The surface that this nanobody covered on its target, a bacterial SpoVT-AbrB domain-containing protein, included a glycine-rich loop, a neighbouring hydrophobic loop, and helices and strands bearing aromatic and acidic side chains.

Target sequence: MTSLPSKYMEYFAGTGPKEGSLAVDPGWFQLWAPDEIVGLNESYKVSEYAVGFVGFGSSGGGEMLAFDQLARVFMLPFVGMSPQYARLVAESWDEFVAKIEK

Starting nanobody: QVQLVESGGGLVQAGDSLRLSCAASGLTYRRFTFGWFRQAPGREREFVASISYNGRTYYGTDSVKGRFAISRDNAKNTMYLQMNSLKPEDTAVYYCAASVFPSPGKGQIYWGQGTQVTVSS

Predicted structure:
């Protein structure tokens, strides 16, 4: 069962941007508040369609941003969501944050 | 209100090509994903293809890869599925789907009414 990394929780509680540009695909990010994560994952049926992933945000372009069981960051399409379409965005939350553009 | 209207279905022979269209209305922004699903009688709805706002494409089963091509025209909020080398097993009702990006609490996929594609041998 995949859970949110503690570093995500710390980031969201801080002053860093919760939406912005990325230096890599998908080019944009919108973060979900930790208290919304369970409800949004239920609404999109993430545990059913993308076993092993927890969604935490959106690309703004139709991809969900999600953590896998190793806390790597992936993007998956909202339509046709499946682990086979997951594309790696960053190896960790810290790497993801390093890709955020000012 | 969101409306998705499919068109372009019909009866064709094996080996033929067919192009499906899906026109979307009632969506506020062009930032949404389009997709096609299909359902044959007695089978579960199957993912065929999707295309993100930024043009990234995703294809379902191996049987459609290389034969089907999804595209979109963001100025017209219209998505297309080009189906080549059609086979009788492609016979199904094809549904257009769209997913808008969530604001909190609003994870939704919208569905069209479907268009029938029948491929005879």
């Amino acid at each position: 069962m995949t859970s949110l990394p503690s570093k995500y929780m710390e980031y969201f509680a801080g002053t860093g941007p919760k939406e912005g540009s990325l230096a890599v695909d998908p080019g944009w990010f919108q973060l979900w508040a930790p208290d919304e994560i369970v409800g949004l994952n239920e609404s999109y049926k993430v545990s059913e369609y993308a076993v092993g992933f927890v969604g935490f945000g959106s690309s703004g372009g139709g991809e969900m941003l999600a953590f896998d069981q190793l806390a790597r960051v992936f993007m998956l399409p909202f339509v046709g969501m499946s682990p086979q379409y997951a594309r790696l965005v960053a190896e960790s939350w810290d790497e993801f944050v390093a890709k955020i553009e000012k | 209100q969101v409306q998705l209207v499919e068109s372009g279905g019909g009866l064709v022979q094996a080996g033929d090509s067919l192009r499906l269209s899906c026109a979307a209305s009632g969506l506020t922004y062009r930032r949404f994903t389009f997709g096609w699903f299909r359902q044959a009688p007695g089978r579960e709805r199957e993912f065929v293809a999707s295309i993100s706002y930024n043009g990234r494409t995703y294809y379902g089963t191996d049987s459609v890869k290389g034969r089907f091509a999804i595209s979109r025209d963001n100025a017209k909020n219209t998505m297309y599925l080009q189906m080549n080398s059609l086979k009788p097993e492609d016979t199904a009702v094809y549904y257009c789907a769209a997913s808008v990006f969530p604001s909190p609490g609003k994870g939704q996929i919208y569905w069209g009414q479907g268009t029938q594609v029948t491929v005879s041998s």

All structures and changes in binding were computed, not measured. Numbering runs sequentially along each chain rather than by an antibody scheme, and residues belong to the nanobody unless identified as the target's.

## Mutant 1: p.Thr57Ile and p.Gly107Ser

In the starting design, Thr57 in CDR2 grazed target Arg87, and Gly107 in CDR3 lay lightly against target Leu40, Ser43 and Tyr44. The variant carrying p.Thr57Ile and p.Gly107Ser was a weaker predicted binder and was set aside. It could not be placed reliably on the target, leaving the cause unresolved.

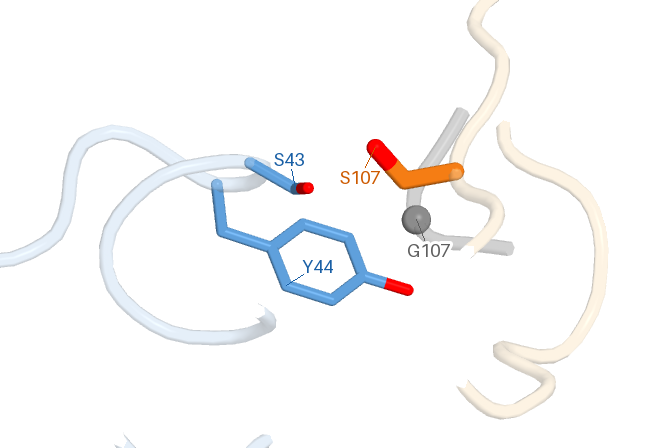
The p.Gly107Ser site beside target Ser43 and Tyr44, with the old side chain gray, the new one orange and target residues blue. Dashes in these pictures mark polar contacts in a single prediction; some don't hold up in repeat predictions, and the text doesn't count them.

## Mutant 2: p.Phe32Tyr and p.Pro104Gly

Phe32 in CDR1 had no persistent partner, whereas Pro104 in CDR3 rested against target Glu36. For p.Phe32Tyr with p.Pro104Gly, predicted binding was lower, and the starting design remained the current lead. No dependable model of the complex emerged, and neither mutation could be blamed individually.

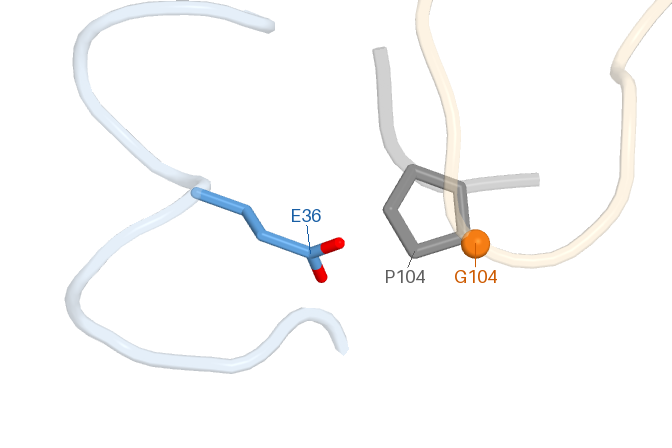
The p.Pro104Gly site with target Glu36.

## Mutant 3: p.Ser52His and p.Tyr58Leu

In CDR2, Ser52 and Tyr58 both hydrogen-bonded to target Glu63, and the tyrosine also lay against target Pro77 and Tyr85. When p.Ser52His and p.Tyr58Leu were evaluated together, the result was a far looser predicted binder, which was discarded. Its orientation was uncertain, although disturbing both partners of the carboxylate at once may have been costly.

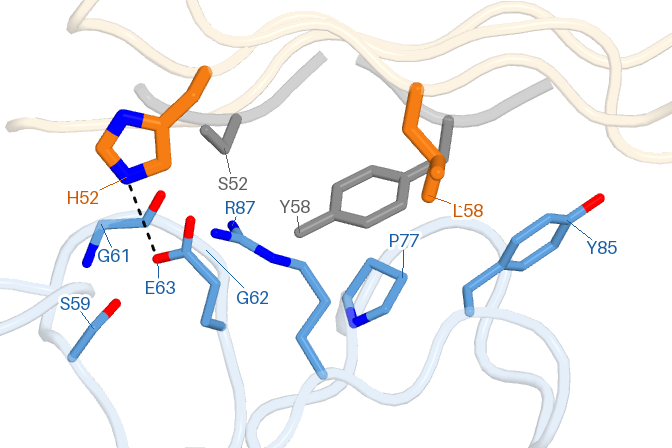
Mutations p.Ser52His and p.Tyr58Leu amid target residues including Glu63, Pro77 and Tyr85.

## Mutant 4: p.Thr33Ser and p.Phe101Gln

Thr33 in CDR1 hydrogen-bonded to the backbone of target Gly62 and touched target Val79, while Phe101 in CDR3 covered target Gly60 to Gly62 and Phe78. Together, p.Thr33Ser and p.Phe101Gln were expected to improve binding, and this mutant became the current lead. Ser33 made only glancing contacts, and Gln101 retained packing against target Phe78, so the contacts did not explain the gain. A polar amide may have suited the exposed loop backbone better than a phenyl ring, but neither mutation was tested alone.

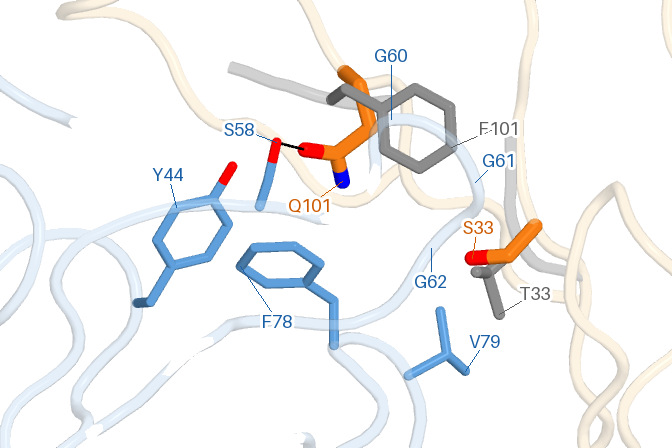
Mutations p.Phe101Gln and p.Thr33Ser with target residues including Gly60 to Gly62, Phe78 and Val79.

## Mutant 5: p.Ser50Thr and p.Gly107Arg

Ser50 in CDR2 sat against target Val79 and hydrogen-bonded to its backbone; Gly107 skimmed the helical surface around target Tyr44. With p.Ser50Thr and p.Gly107Arg, the nanobody was a weaker predicted binder than the current lead. Thr50 lost the hydrogen bond, Arg107 reached target Tyr44 and Phe78, and the whole nanobody shifted. New contacts with target Pro26 and Trp28 apparently failed to offset that bond and the packing lost at target Gly61, Glu63 and Tyr85.

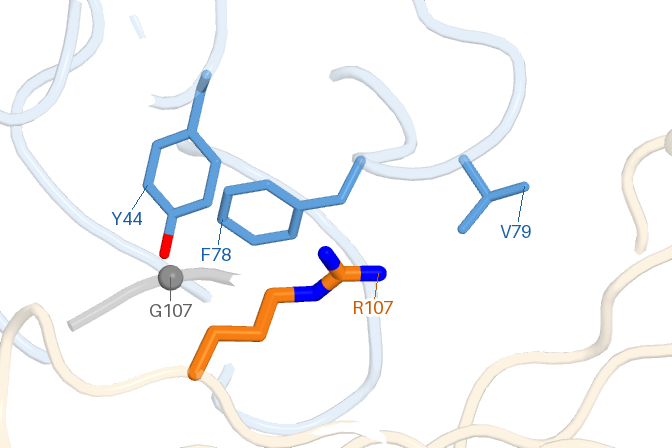
The p.Gly107Arg site with target Tyr44, Phe78 and Val79.

## Mutant 6: p.Tyr58Thr

Tyr58 linked target Glu63, through its hydroxyl, with target Pro77 and Tyr85, through its ring. For p.Tyr58Thr, computed binding was lower, and the tyrosine stayed. Threonine kept only the contact with target Tyr85, probably because it was too short to span the patch.

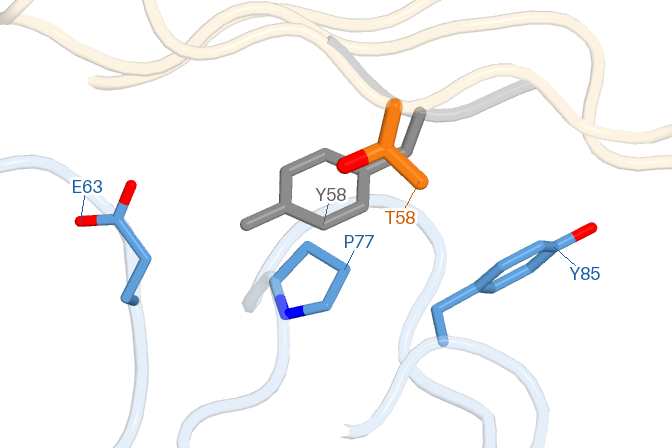
The p.Tyr58Thr site with target Glu63, Pro77 and Tyr85.

## Mutant 7: p.Asn54Val and p.Gly105Tyr

Asn54 in CDR2 brushed target Pro26 and Gly61, as Gly105 in CDR3 did target Glu36 and Leu40. Introducing p.Asn54Val and p.Gly105Tyr gave a binder modelled as about as tight as the current lead, which was retained. Neither new side chain found a lasting partner. Lys106 gained a salt bridge to target Glu36, and the Gly107 backbone a hydrogen bond to target Tyr44, perhaps balancing the loss of Arg56 packing against target Glu63.

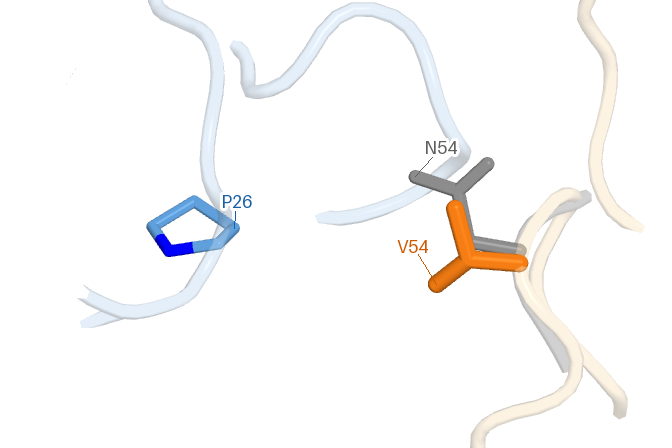
The p.Asn54Val site with target Pro26.

## Mutant 8: p.Gly35Lys

Gly35 in CDR1 lay just within reach of target Val79. The mutation p.Gly35Lys was expected to weaken binding greatly and was rejected. No trustworthy placement was found; a long, charged side chain plausibly had neither room nor a countercharge beside the target's hydrophobic loop.

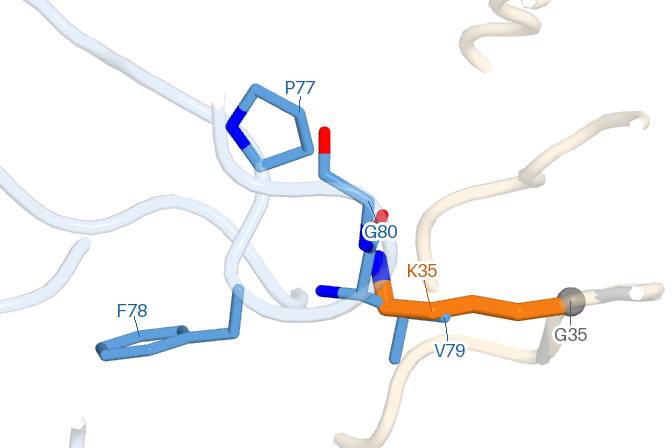
The p.Gly35Lys mutant laid onto the earlier design's pose, with target Pro77 to Gly80.

## Mutant 9: p.Arg31Lys and p.Ser52Gly

Arg31 in CDR1 made marginal contact with target Gly60, and Ser52 still hydrogen-bonded to target Glu63. For p.Arg31Lys with p.Ser52Gly, predicted binding held roughly steady, and neither was adopted. Lys31 behaved like the arginine, while Gly52 gave up the hydrogen bond. Asn54 now bonded to target Glu63 and Pro102 met target Trp32, which may have compensated.

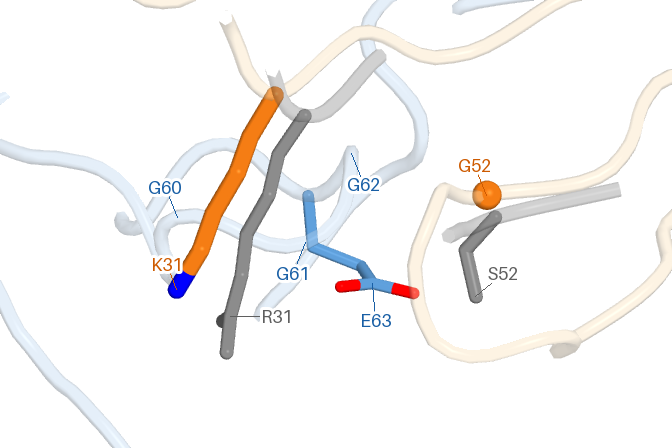
Mutations p.Ser52Gly and p.Arg31Lys with target Gly60 to Glu63.

## Mutant 10: p.Tyr58Phe

The mutation p.Tyr58Phe removed only the hydroxyl that bonded to target Glu63. The resulting binder was predicted to be looser than the current lead and was not kept. The ring still met target Pro77 and Tyr85, and now target Arg87, but Arg56 lost its packing against target Glu63. Ring contacts alone seemed insufficient in this setting.

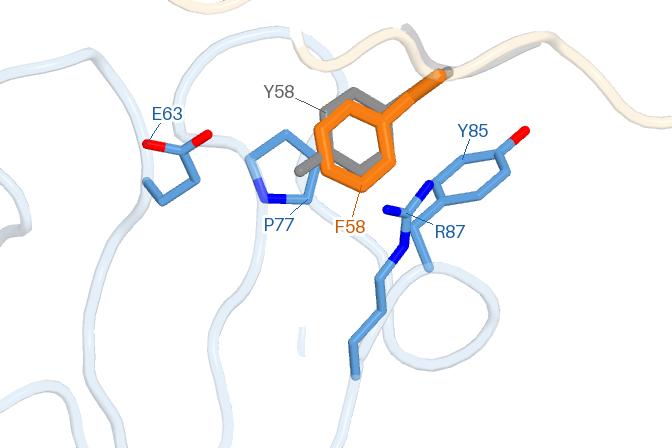
The p.Tyr58Phe site with target Glu63, Pro77, Tyr85 and Arg87.

## Mutant 11: p.Ser52Leu

With p.Ser52Leu, a small hydrogen-bond partner of target Glu63 gave way to a branched hydrocarbon. The mutation was expected to improve binding and joined the current lead. Leu52 nestled against target Gly62, Glu63 and Pro77, while Asn54 gained a backbone-to-backbone hydrogen bond with target Gly61 and another bond to target Glu63. Tyr58 lost its own bond to that glutamate, suggesting that it was dispensable once packing improved and another donor took over.

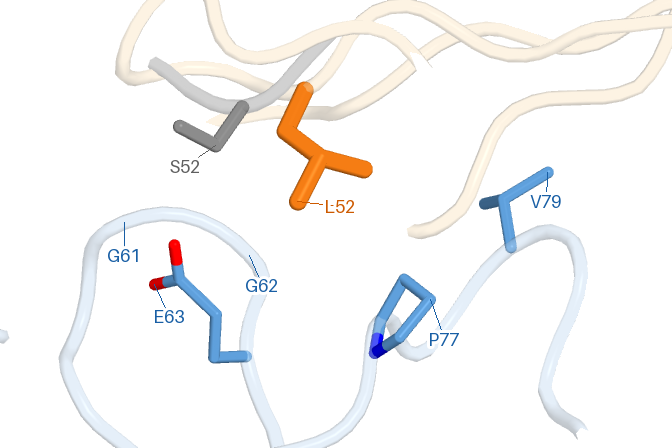
The p.Ser52Leu site with target residues including Gly62, Glu63 and Pro77.

## Mutant 12: p.Asn54Tyr

Asn54 now hydrogen-bonded to both Gly61 and Glu63 of the target. As a variant of the current lead, p.Asn54Tyr was a weaker predicted binder and was dropped. Tyr54 touched target Gly61 but formed neither bond, and Leu52 parted from target Pro77. The compact amide probably fitted a polar network that the bulky ring could not maintain.

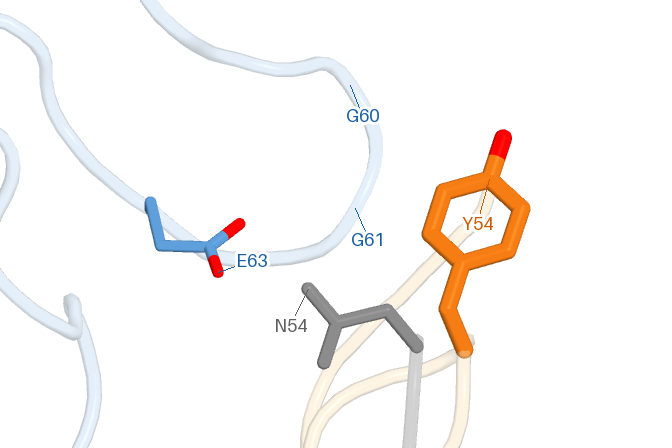
The p.Asn54Tyr site with target Gly60, Gly61 and Glu63.

## Mutant 13: p.Pro104Gly and p.Gln108Glu

In CDR3, Pro104 by now had no stable contact, and Gln108 only grazed target Tyr44. For p.Pro104Gly with p.Gln108Glu, predicted binding was higher, and both entered the current lead. The new residues scarcely met the target, but the Gly105 backbone hydrogen-bonded to target Glu36 and Ile109 settled against target Tyr44. Glycine may have let the loop adjust, although it was never isolated and had accompanied a predicted loss in mutant 2.

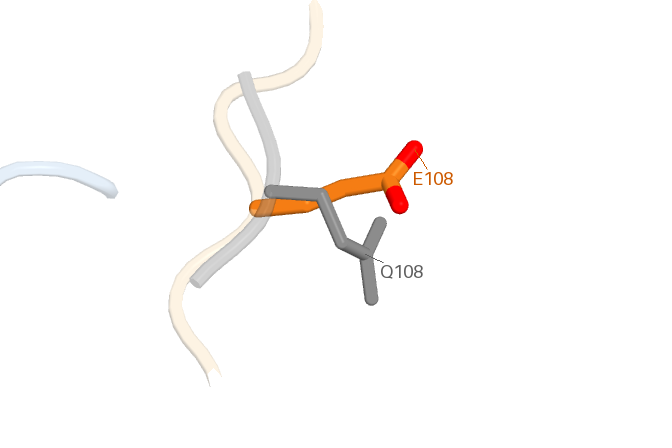
The p.Gln108Glu site, with no target residue near enough to be drawn.

## Mutant 14: p.Tyr53Gly and p.Ser103Arg

Tyr53 in CDR2 lay against target Gly61 and shared a backbone hydrogen bond with it; Ser103 in CDR3 had no regular partner. Combining p.Tyr53Gly and p.Ser103Arg produced a far looser predicted binder, which was discarded. Gly53 preserved the backbone bond but not the packing, a possible source of the loss, and Arg103 made no lasting contact.

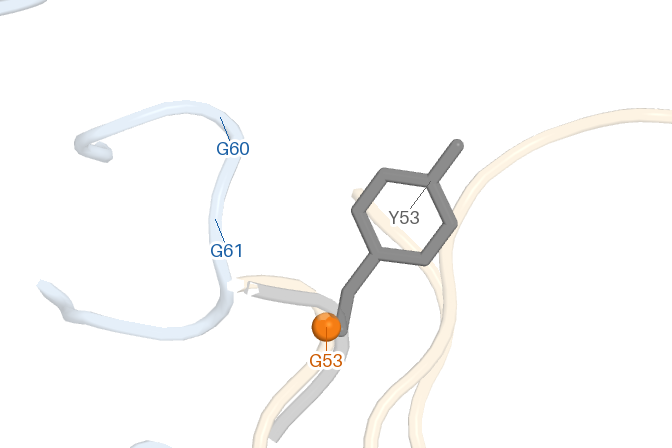
The p.Tyr53Gly site in the double mutant, with target Gly60 and Gly61.

## Mutant 15: p.Tyr53Gly

Here p.Tyr53Gly alone removed the ring beside target Gly61. It was expected to weaken binding and was not retained. Its backbone bond survived, but Arg31 and Asn54 lost hydrogen bonds to the backbone of target Gly60 and Gly61, respectively, suggesting that the ring supported its neighbours. The larger predicted loss in mutant 14 implied an added cost from Arg103 that its contacts did not explain.

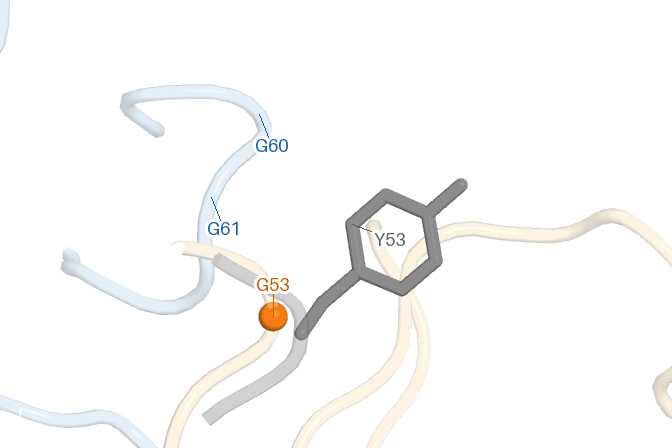
The lone p.Tyr53Gly mutation with target Gly60 and Gly61.

## Mutant 16: p.Ser99Asp and p.Lys106His

In CDR3, Ser99 lightly touched target Tyr44, Phe78 and Val79, and Lys106 skirted target Leu40 and Ser43. The variant with p.Ser99Asp and p.Lys106His was predicted to bind about equally well, so the current lead stood. Asp99 packed against target Tyr44 and Phe78 and hydrogen-bonded to the tyrosine, but the Val100 backbone lost its bond to that residue, apparently an even exchange.

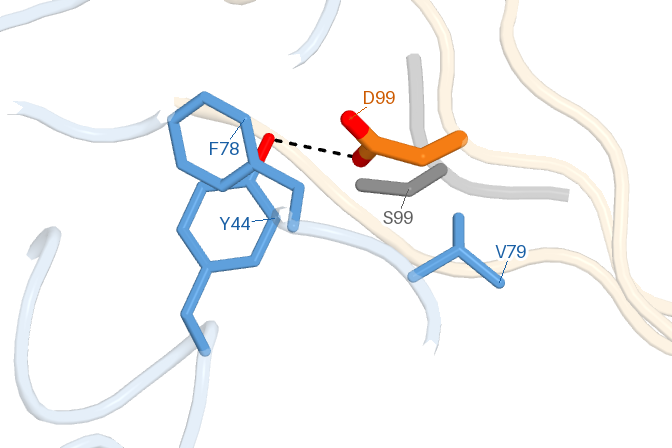
The p.Ser99Asp site with target Tyr44, Phe78 and Val79.

## Mutant 17: p.Tyr53Leu

The mutation p.Tyr53Leu replaced the ring against target Gly61 with an aliphatic side chain. Predicted binding was far lower, and the tyrosine was kept. Leu53 hardly reached that glycine, both it and Asn54 lost their backbone bonds there, and Leu52 left target Pro77. Because even glycine had preserved the backbone bond at position 53, leucine's branched shape may have pushed the loops apart.

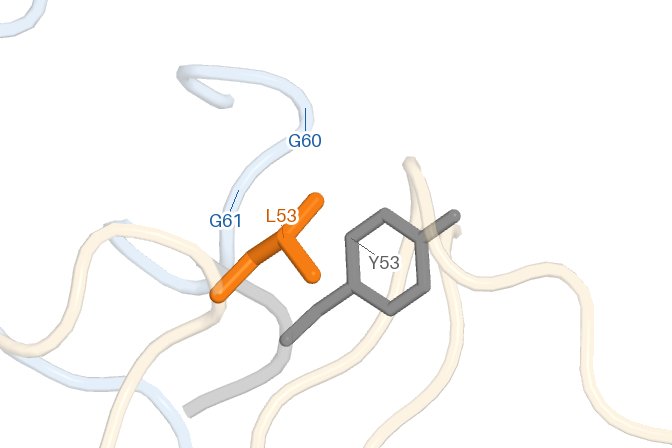
The p.Tyr53Leu site with target Gly60 and Gly61.

## The resulting design

The best design overall was mutant 13, carrying p.Thr33Ser, p.Ser52Leu, p.Phe101Gln, p.Pro104Gly and p.Gln108Glu. It was predicted to bind far better than the starting nanobody, through a confidently modelled interface.

Final sequence: QVQLVESGGGLVQAGDSLRLSCAASGLTYRRFSFGWFRQAPGREREFVASILYNGRTYYGTDSVKGRFAISRDNAKNTMYLQMNSLKPEDTAVYYCAASVQPSGGKGEIYWGQGTQVTVSS

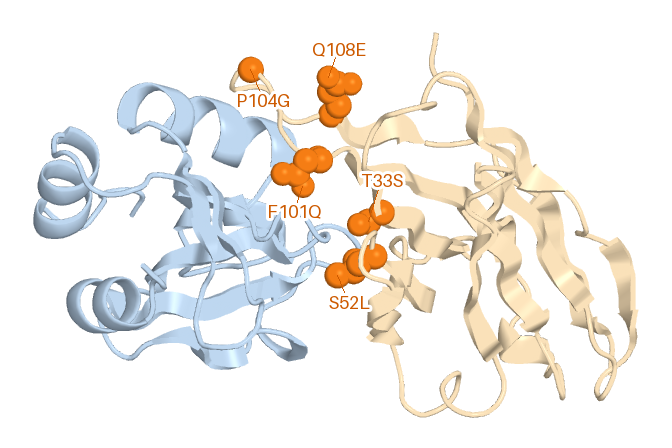
The final complex, with the target pale blue, the nanobody pale orange and side chains that differ from the start as orange spheres.

The predictions favored a CDR2 fitted closely to the target's glycine-rich loop and Glu63: leucine for packing at 52, a flat tyrosine ring at 53 and a small hydrogen-bonding amide at 54. Tyr58 covered target Pro77 and Tyr85, and Arg56, never varied, formed salt bridges with target Asp25 and Glu63. Phe37, Phe47 and the small hydroxyl-bearing Ser50 received the target's loop at Val79 and Gly80. In CDR3, polar Gln101 bonded to target Gln30 and Ser58, backbone groups engaged target Glu36 and Tyr44, and Pro102 and Ile109 supplied nonpolar packing.

The predictions disfavored lysine at 35, loss of the ring at 53, tyrosine in place of a hydrogen-bonded Asn54, and every replacement tried for Tyr58. Added contacts brought no predicted gain when existing hydrogen bonds to either partner's backbone were lost in exchange.